The target is a putative transcriptional regulator from Bacillus, or possibly one domain of it. Its site comprises an acidic face of the first helix, the end of a later helix and the C-terminal tail.

Target sequence: MKKSEQILEAIDELTKEKGFPPSVREIGERVGLKSSSTTKGHLDRLRKKGLVDWEEGKPRTLHILYKEKATI

Starting antibody Fv, heavy and light chains: VH: EVQLVESGGGLVQPGGSLRLSCAASGFTIGDYWITWVRQAPGKGLEWVSVINTDGRTKYADSVKGRFTISRHNSKNTLFLQMNSLRAEDTAVYYCARLKFLLSMDVWGQGTTVTVSS VL: DIQMTQSPSSLSASVGDRVTITCRASQSIGYYLNWYQQKPGKAPKLLIFAADIEHTGAPSRFSGSGSGTDFTLTISSLQPEDFATYYCQQAFNNGQTTFGQGTKLEIK

Computed backbone of the complex, before any changes:
């Protein structure tokens, strides 16, 4: 579970740096995971919790959902 | 290193006013939601107010109309203006950075406000 | 308002014990619960967010579980530095957040 926070931070940081959402590979490289399948496993768990989402089959649509539950 | 440092606490009479500051270093305060949380002596944590990245604010009912949260991005500093202070406002006041799911991942050391005759 | 009730309010334990602390929400909050540790005279520290995601820098002996209304913080083997007060925090609704009343963990 400690990698989950690092993955969320990586999504946020890489999106700011690039101006668009990162790929699974780019996230894995940022957080030091050896395989994209391991990184995808973390992303799937985060999605099930409602922390991230993406559009299936469309690249670079990954985003963090935390603001949808913290409406002011 | 990421830090928040509160200041401006002190002793004030009921009905008085006080302004707390929360200076950020190691990150840009305007990029995050920032909150005030207080803790009365011997008591638990109580959320007070929040400001989001768009400048929208929200307040606990106990302070609504009396407290104003604001942010000065050029100074990288958050403020809490406290008016019409009451004895029950006596507490240590913390500022904290909000991250995923309103988790407060960085806290200041706190500043003490005492409201007493 | 979502009320958060912690149990127990206090407990005594020995170094090496497994400790569990519970938090109950007055309505379902999904996974939107965070855990904090506070030592006397110090600011709280984030341990767990989103019910079971360990914050970077939190010791690995801390784990969280639960969803909906019932949540648990577990310390697998209590260390001397773990004697503190623990708070849960709901993160579910409208930018408003509430804390549990706290659980004080003391040396036996």
């Amino acid at each position: 579970m400690k990698k989950s926070e690092q993955i969320l931070e990586a999504i946020d940081e890489l999106t700011k740096e690039k101006g668009f959402p990162p790929s699974v590979r780019e996230i894995g490289e940022r957080v030091g995971l050896k395989s994209s399948s391991t990184t995808k496993g973390h992303l799937d768990r985060l999605r099930k919790k409602g922390l991230v989402d993406w559009e299936e089959g469309k690249p670079r649509t990954l985003h963090i959902l935390y603001k949808e539950k913290a409406t002011i | 290193e990421v830090q928040l440092v509160e200041s401006g606490g002190g002793l004030v009479q009921p009905g008085g006013s006080l302004r707390l500051s929360c200076a950020a270093s190691g990150f840009t305060i305007g990029d995050y939601w920032i909150t005030w949380v207080r803790q009365a002596p011997g008591k638990g944590l109580e959320w007070v107010s929040v400001i989001n990245t768009d400048g929208r604010t929200k307040y606990a009912d106990s302070v609504k109309g009396r407290f104003t949260i604001s942010r000065h991005n050029s100074k990288n500093t958050l403020f809490l203006q406290m008016n019409s202070l009451r004895a029950e406002d006596t507490a240590v006041y913390y500022c904290a950075r909000l991250k995923f799911l309103l988790s407060m991942d960085v806290w200041g050391q706190g500043t003490t406000v005492t409201v007493s005759s | 308002d979502i009320q958060m009730t912690q149990s127990p309010s206090s407990l005594s334990a020995s170094v090496g014990d497994r400790v569990t602390i519970t938090c109950r929400a007055s309505q379902s909050i999904g996974y939107y619960l965070n855990w904090y540790q506070q030592k006397p005279g110090k600011a709280p520290k984030l341990l767990i967010f989103a019910a079971d995601i360990e914050h970077t820098g939190a010791p690995s002996r801390f784990s969280g579980s639960g969803s909906g209304t019932d949540f648990t913080l577990t310390i697998s083997s209590l260390q001397p530095e773990d004697f503190a007060t623990y708070y849960c925090q709901q993160a579910f609704n409208n930018g408003q957040t509430t804390f549990g009343q706290g659980t004080k963990l003391e040396i036996k």

Numbering is sequential along each chain. All structures and outcomes here come from computation, not experiment. Each step is compared with the parent sequence, the best design up to that point.

The predicted verdict on light p.Asn94Pro is essentially unchanged binding. This CDR-L3 asparagine only grazes the target's tail, and proline rests against target Ala70. Heavy Trp33 loses its own contact with Ala70, which may cancel any gain. The edit is not kept.

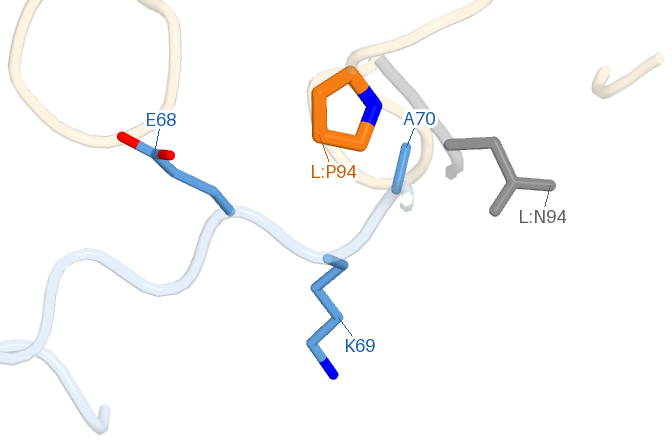
Light p.Asn94Pro near target Glu68, Lys69 and Ala70, with the old binder laid onto the new pose, the old side chain gray, the new one orange and target residues blue. The close-ups each come from a single predicted structure, whose polar contacts are dashed; a bond that most other predictions lack is treated as absent in the text.

For heavy p.Leu102Phe, the bottom line is improved predicted binding. Leucine at this CDR-H3 position reaches only target Ala70, whereas phenylalanine also lies against Tyr66 and Lys67. The broad ring probably covers more of the tail's nonpolar surface. This variant becomes the parent sequence.

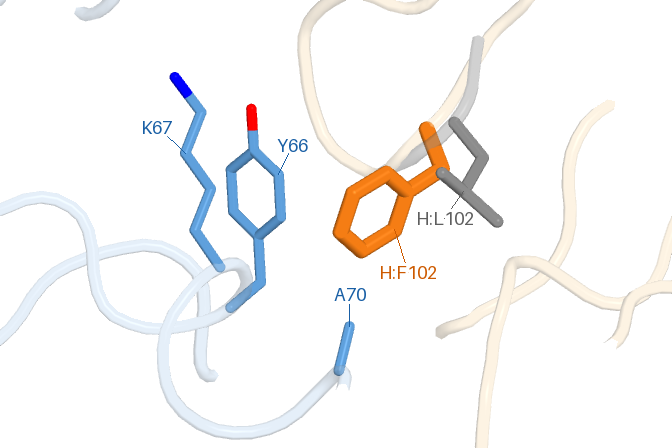
Heavy p.Leu102Phe with target Tyr66, Lys67 and Ala70.

The binder bearing light p.Phe49Met is expected to hold the target less well than the parent sequence. The framework phenylalanine spans target Glu5 and Leu8 on the first helix, but methionine retains only Glu5. A new salt bridge from heavy Lys99 to Glu5 apparently does not compensate, and phenylalanine stays.

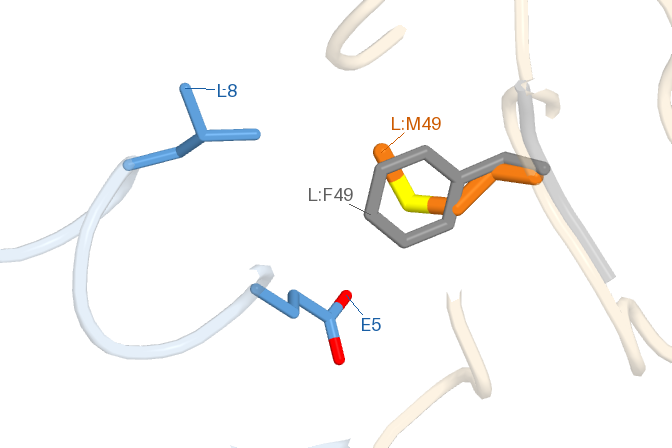
Light p.Phe49Met with target Glu5 and Leu8.

Heavy p.Leu101Val seems to leave computed affinity intact. The shorter CDR-H3 side chain keeps target Leu51 and gives up Tyr66, suggesting that leucine's extra reach matters little. The parent sequence stands.

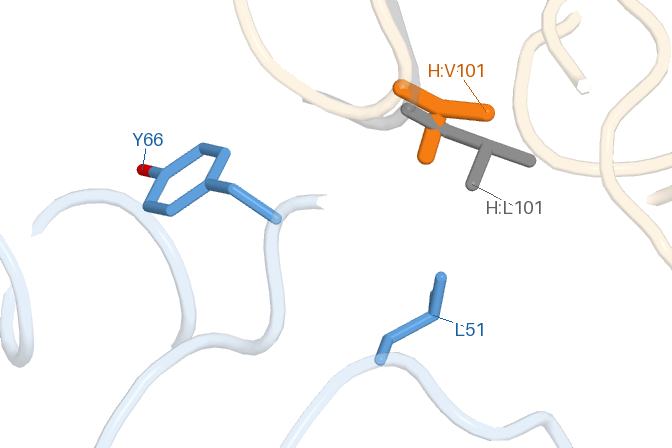
Heavy p.Leu101Val with target Leu51 and Tyr66.

In silico, the affinity of light p.Tyr31Thr + p.His55Phe + p.Gly95Tyr falls far below that of the parent sequence. Threonine in CDR-L1 loses most of tyrosine's packing against target Lys49. Phenylalanine in CDR-L2 touches Glu5 but cannot form histidine's hydrogen bond to it. Tyrosine in CDR-L3 finds no lasting partner, where glycine brushed Thr71 and Ile72. The blame cannot be apportioned, and all three edits are dropped.

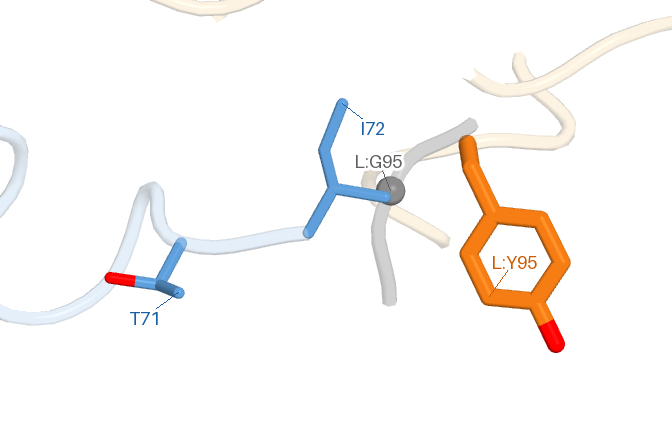
Light p.Gly95Tyr with target Thr71 and Ile72.

The modelled verdict on light p.Phe49Val is reduced binding. Valine scarcely reaches target Glu5 and, like methionine, misses Leu8. Both results suggest that this position needs the ring's breadth as well as its nonpolar character, and phenylalanine again stays.

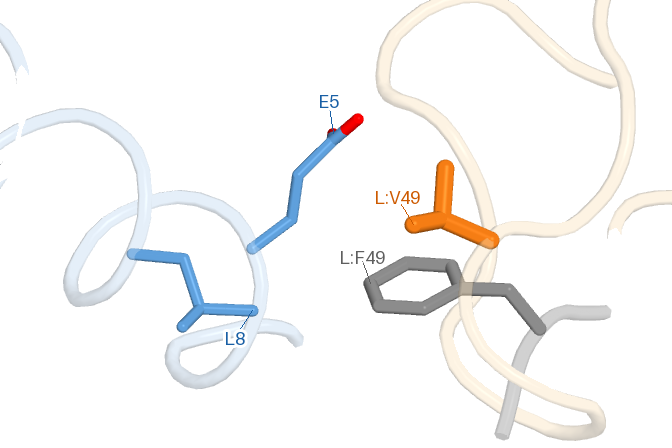
Light p.Phe49Val with target Glu5 and Leu8.

Light p.Ala50Leu comes down to much poorer predicted binding. Alanine in CDR-L2 lightly touches target Lys49 and Leu51, while leucine packs against Leu51 and hydrogen-bonds to Lys49 through its backbone. These contacts do not explain the loss, though crowding is one possibility. Alanine is retained.

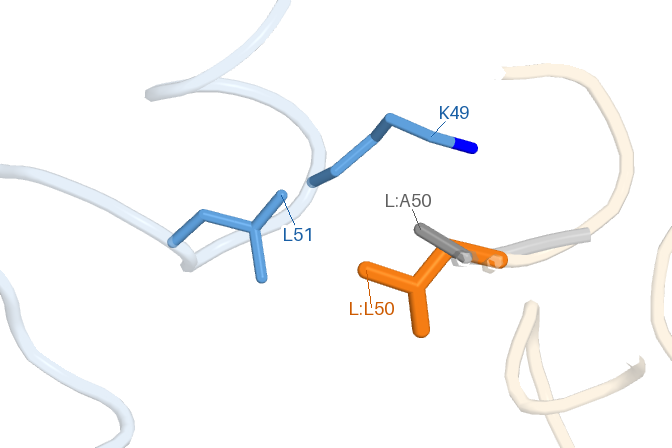
Light p.Ala50Leu with target Lys49 and Leu51.

With heavy p.Lys99Arg + light p.Ile53Tyr + light p.Gly95Thr, the binder is predicted to hold less well than the parent sequence. Arginine in CDR-H3 keeps the salt bridge to target Glu9 and adds one to Asp12, but loses a backbone hydrogen bond to Tyr66. Tyrosine in CDR-L2 extends isoleucine's contacts with Ser4 and Lys49 to Arg45, Leu46 and Leu51, and threonine makes no stable contact. The wider footprint leaves the decline unexplained, and the set is discarded.

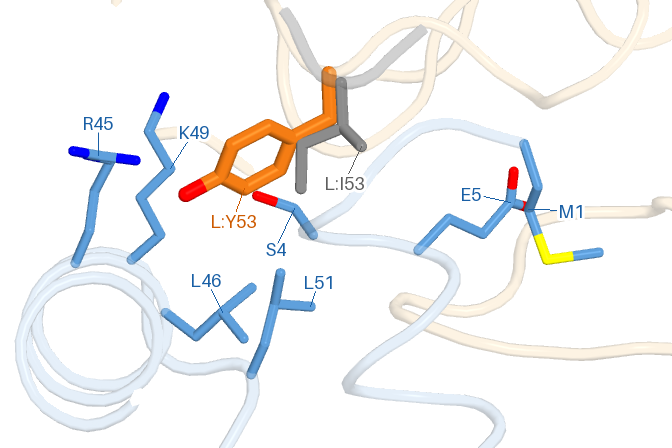
Light p.Ile53Tyr with target Met1, Ser4, Glu5, Arg45, Leu46, Lys49 and Leu51.

Heavy p.Phe102Gly + light p.Gly95Leu + light p.Gln96Arg appears to diminish modelled affinity. Glycine forfeits the ring's packing on target Tyr66, Lys67 and Ala70, and neither new CDR-L3 side chain engages the target steadily. Losing the ring is a plausible cause, though this step does not isolate it. None of the edits is kept.

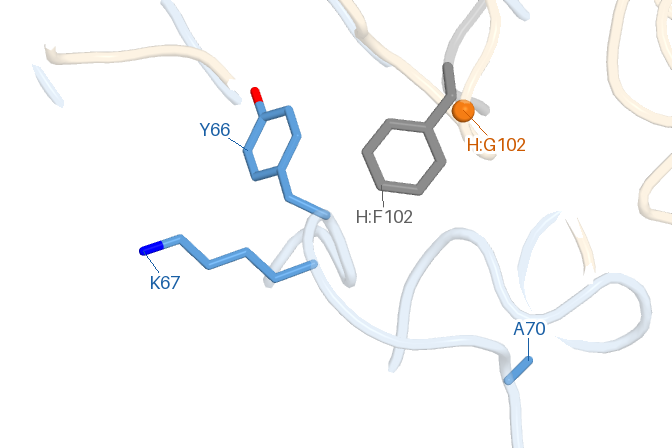
Heavy p.Phe102Gly with target Tyr66, Lys67 and Ala70.

For heavy p.Phe100Lys, computed affinity declines sharply relative to the parent sequence. This CDR-H3 phenylalanine lies across target Glu5, Leu8, Glu9 and Asp12. Lysine keeps Leu8 and Glu9, forms a salt bridge with the latter and touches Tyr66, but lets go of Glu5 and Asp12. Even on an acidic helix, a flexible cation seems a poor substitute for a flat ring, so phenylalanine remains.

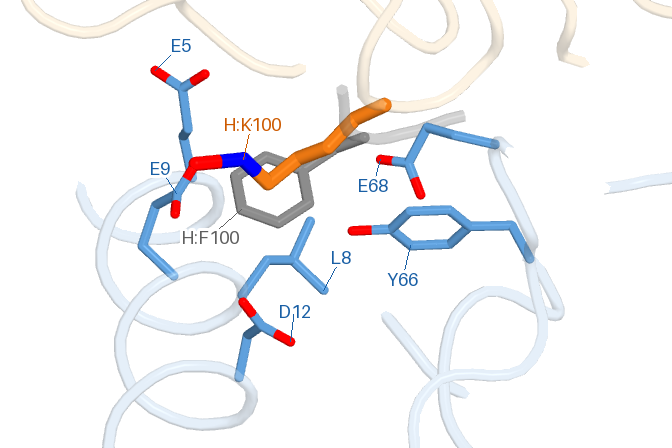
Heavy p.Phe100Lys with target Glu5, Leu8, Glu9, Asp12, Tyr66 and Glu68.

The verdict on light p.Thr56Asp is reduced predicted binding. This CDR-L2 threonine hydrogen-bonds to target Glu5 through both backbone and side chain. Aspartate keeps only the backbone bond and probably repels the glutamate. The edit is set aside.

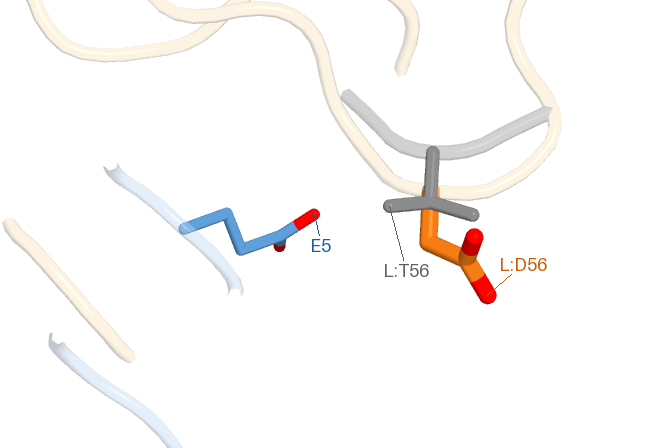
Light p.Thr56Asp with target Glu5.

The upshot of heavy p.Lys99Arg + heavy p.Leu101Gly + light p.Gly95Leu is improved computed binding. Arginine again bridges target Glu9 and Asp12, glycine gives up Tyr66 and most contact with Leu51, and the new leucine meets Glu68. The pose shifts: heavy Trp33 and Arg56 leave target Ile72 for Glu68, to which heavy Asn52 now hydrogen-bonds. The arginine and leucine edits each appeared earlier in losing combinations, so their effects may depend on context, and no single edit can take the credit. All three enter the parent sequence.

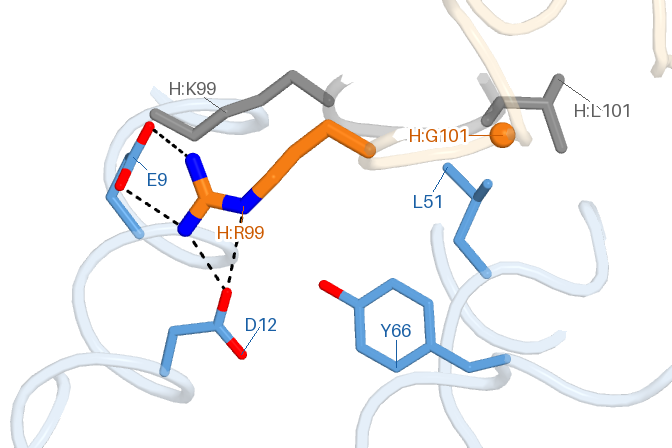
Heavy p.Lys99Arg + p.Leu101Gly with target Glu9, Asp12, Leu51 and Tyr66.

The binder bearing heavy p.Gly30Ser is expected to hold about as well as the parent sequence. Neither residue at this CDR-H1 position makes lasting contact with the target, and glycine stays.

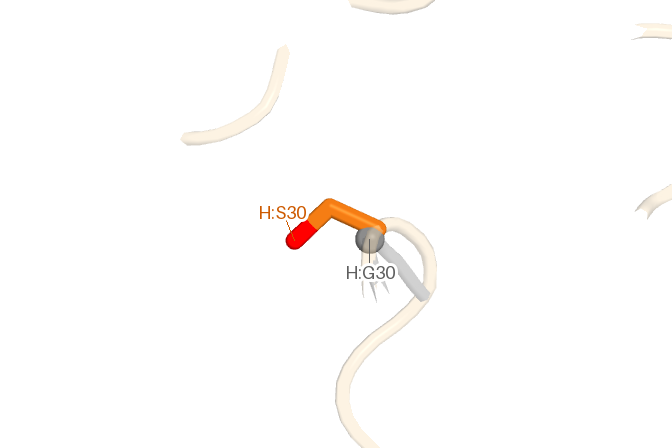
Heavy p.Gly30Ser, with no target residue near enough to draw.

Light p.Asn94Ser seems to preserve predicted affinity. In the shifted pose, asparagine hydrogen-bonds to the backbone of target Lys67 and Lys69 and packs against Glu68 and Lys69. Serine bonds to the backbone of Lys67 and Glu68 instead, perhaps an adequate exchange even though neighbouring light residues lose Thr71. The parent sequence is unchanged.

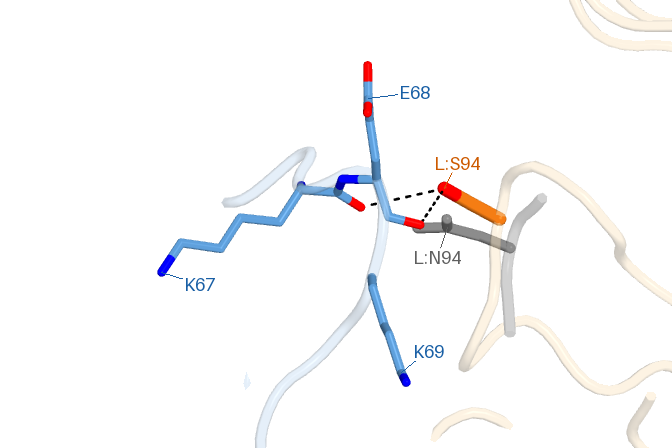
Light p.Asn94Ser with target Lys67, Glu68 and Lys69.

In silico, the affinity of heavy p.Lys58Tyr improves over that of the parent sequence. The CDR-H2 lysine has no steady partner in this pose, whereas tyrosine both packs against target Glu68 and hydrogen-bonds to it. Its rigid ring probably presents the hydroxyl well to the carboxylate. Light Leu95 also gains contact with target Ala70, and the edit is kept.

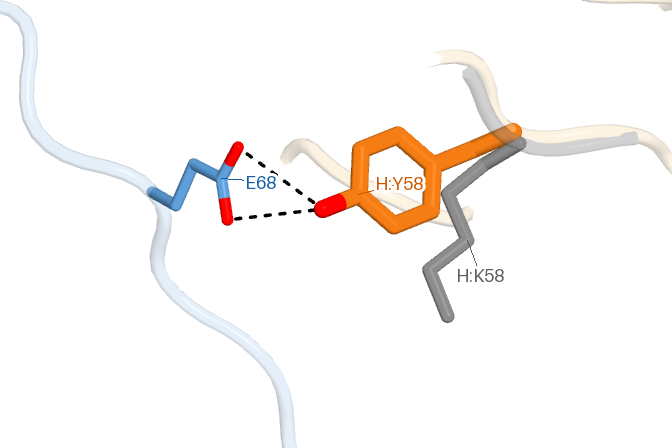
Heavy p.Lys58Tyr with target Glu68.

This last variant is the best overall, with a confidently modelled interface and predicted binding far better than at the start. It carries heavy p.Lys58Tyr + p.Lys99Arg + p.Leu101Gly + p.Leu102Phe and light p.Gly95Leu.

Final design: VH: EVQLVESGGGLVQPGGSLRLSCAASGFTIGDYWITWVRQAPGKGLEWVSVINTDGRTYYADSVKGRFTISRHNSKNTLFLQMNSLRAEDTAVYYCARLRFGFSMDVWGQGTTVTVSS VL: DIQMTQSPSSLSASVGDRVTITCRASQSIGYYLNWYQQKPGKAPKLLIFAADIEHTGAPSRFSGSGSGTDFTLTISSLQPEDFATYYCQQAFNNLQTTFGQGTKLEIK

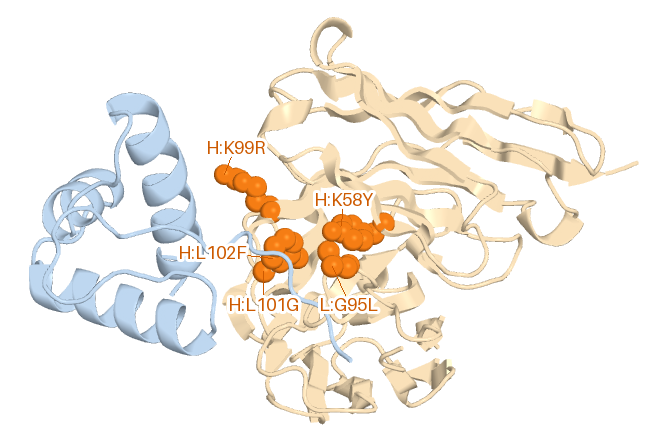
The final complex, with the target pale blue, the binder pale orange and side chains that differ from the start as orange spheres.

The predictions favor a binder that grips both the first helix and the tail. On the helix, they favor aromatic rings at heavy 100 and light 49 over target Glu5 and Leu8, and a hydrogen-bond donor at light 56 for Glu5. The best design also pairs heavy Arg99 with target Glu9 and Asp12, and keeps light Tyr31 and His55 against target Lys49 and Glu5, though none of these is tested alone.

On the tail, they favor phenylalanine at heavy 102 against target Tyr66 and tyrosine at heavy 58 for Glu68, which heavy Trp33, Asn52, Arg56 and light Leu95 also surround. Heavy 101 and light 94 tolerate smaller side chains. The predictions argue against giving up the interface phenylalanines, placing an acid beside target Glu5, or adding bulk at light 50, even when the new side chain appears to gain contacts.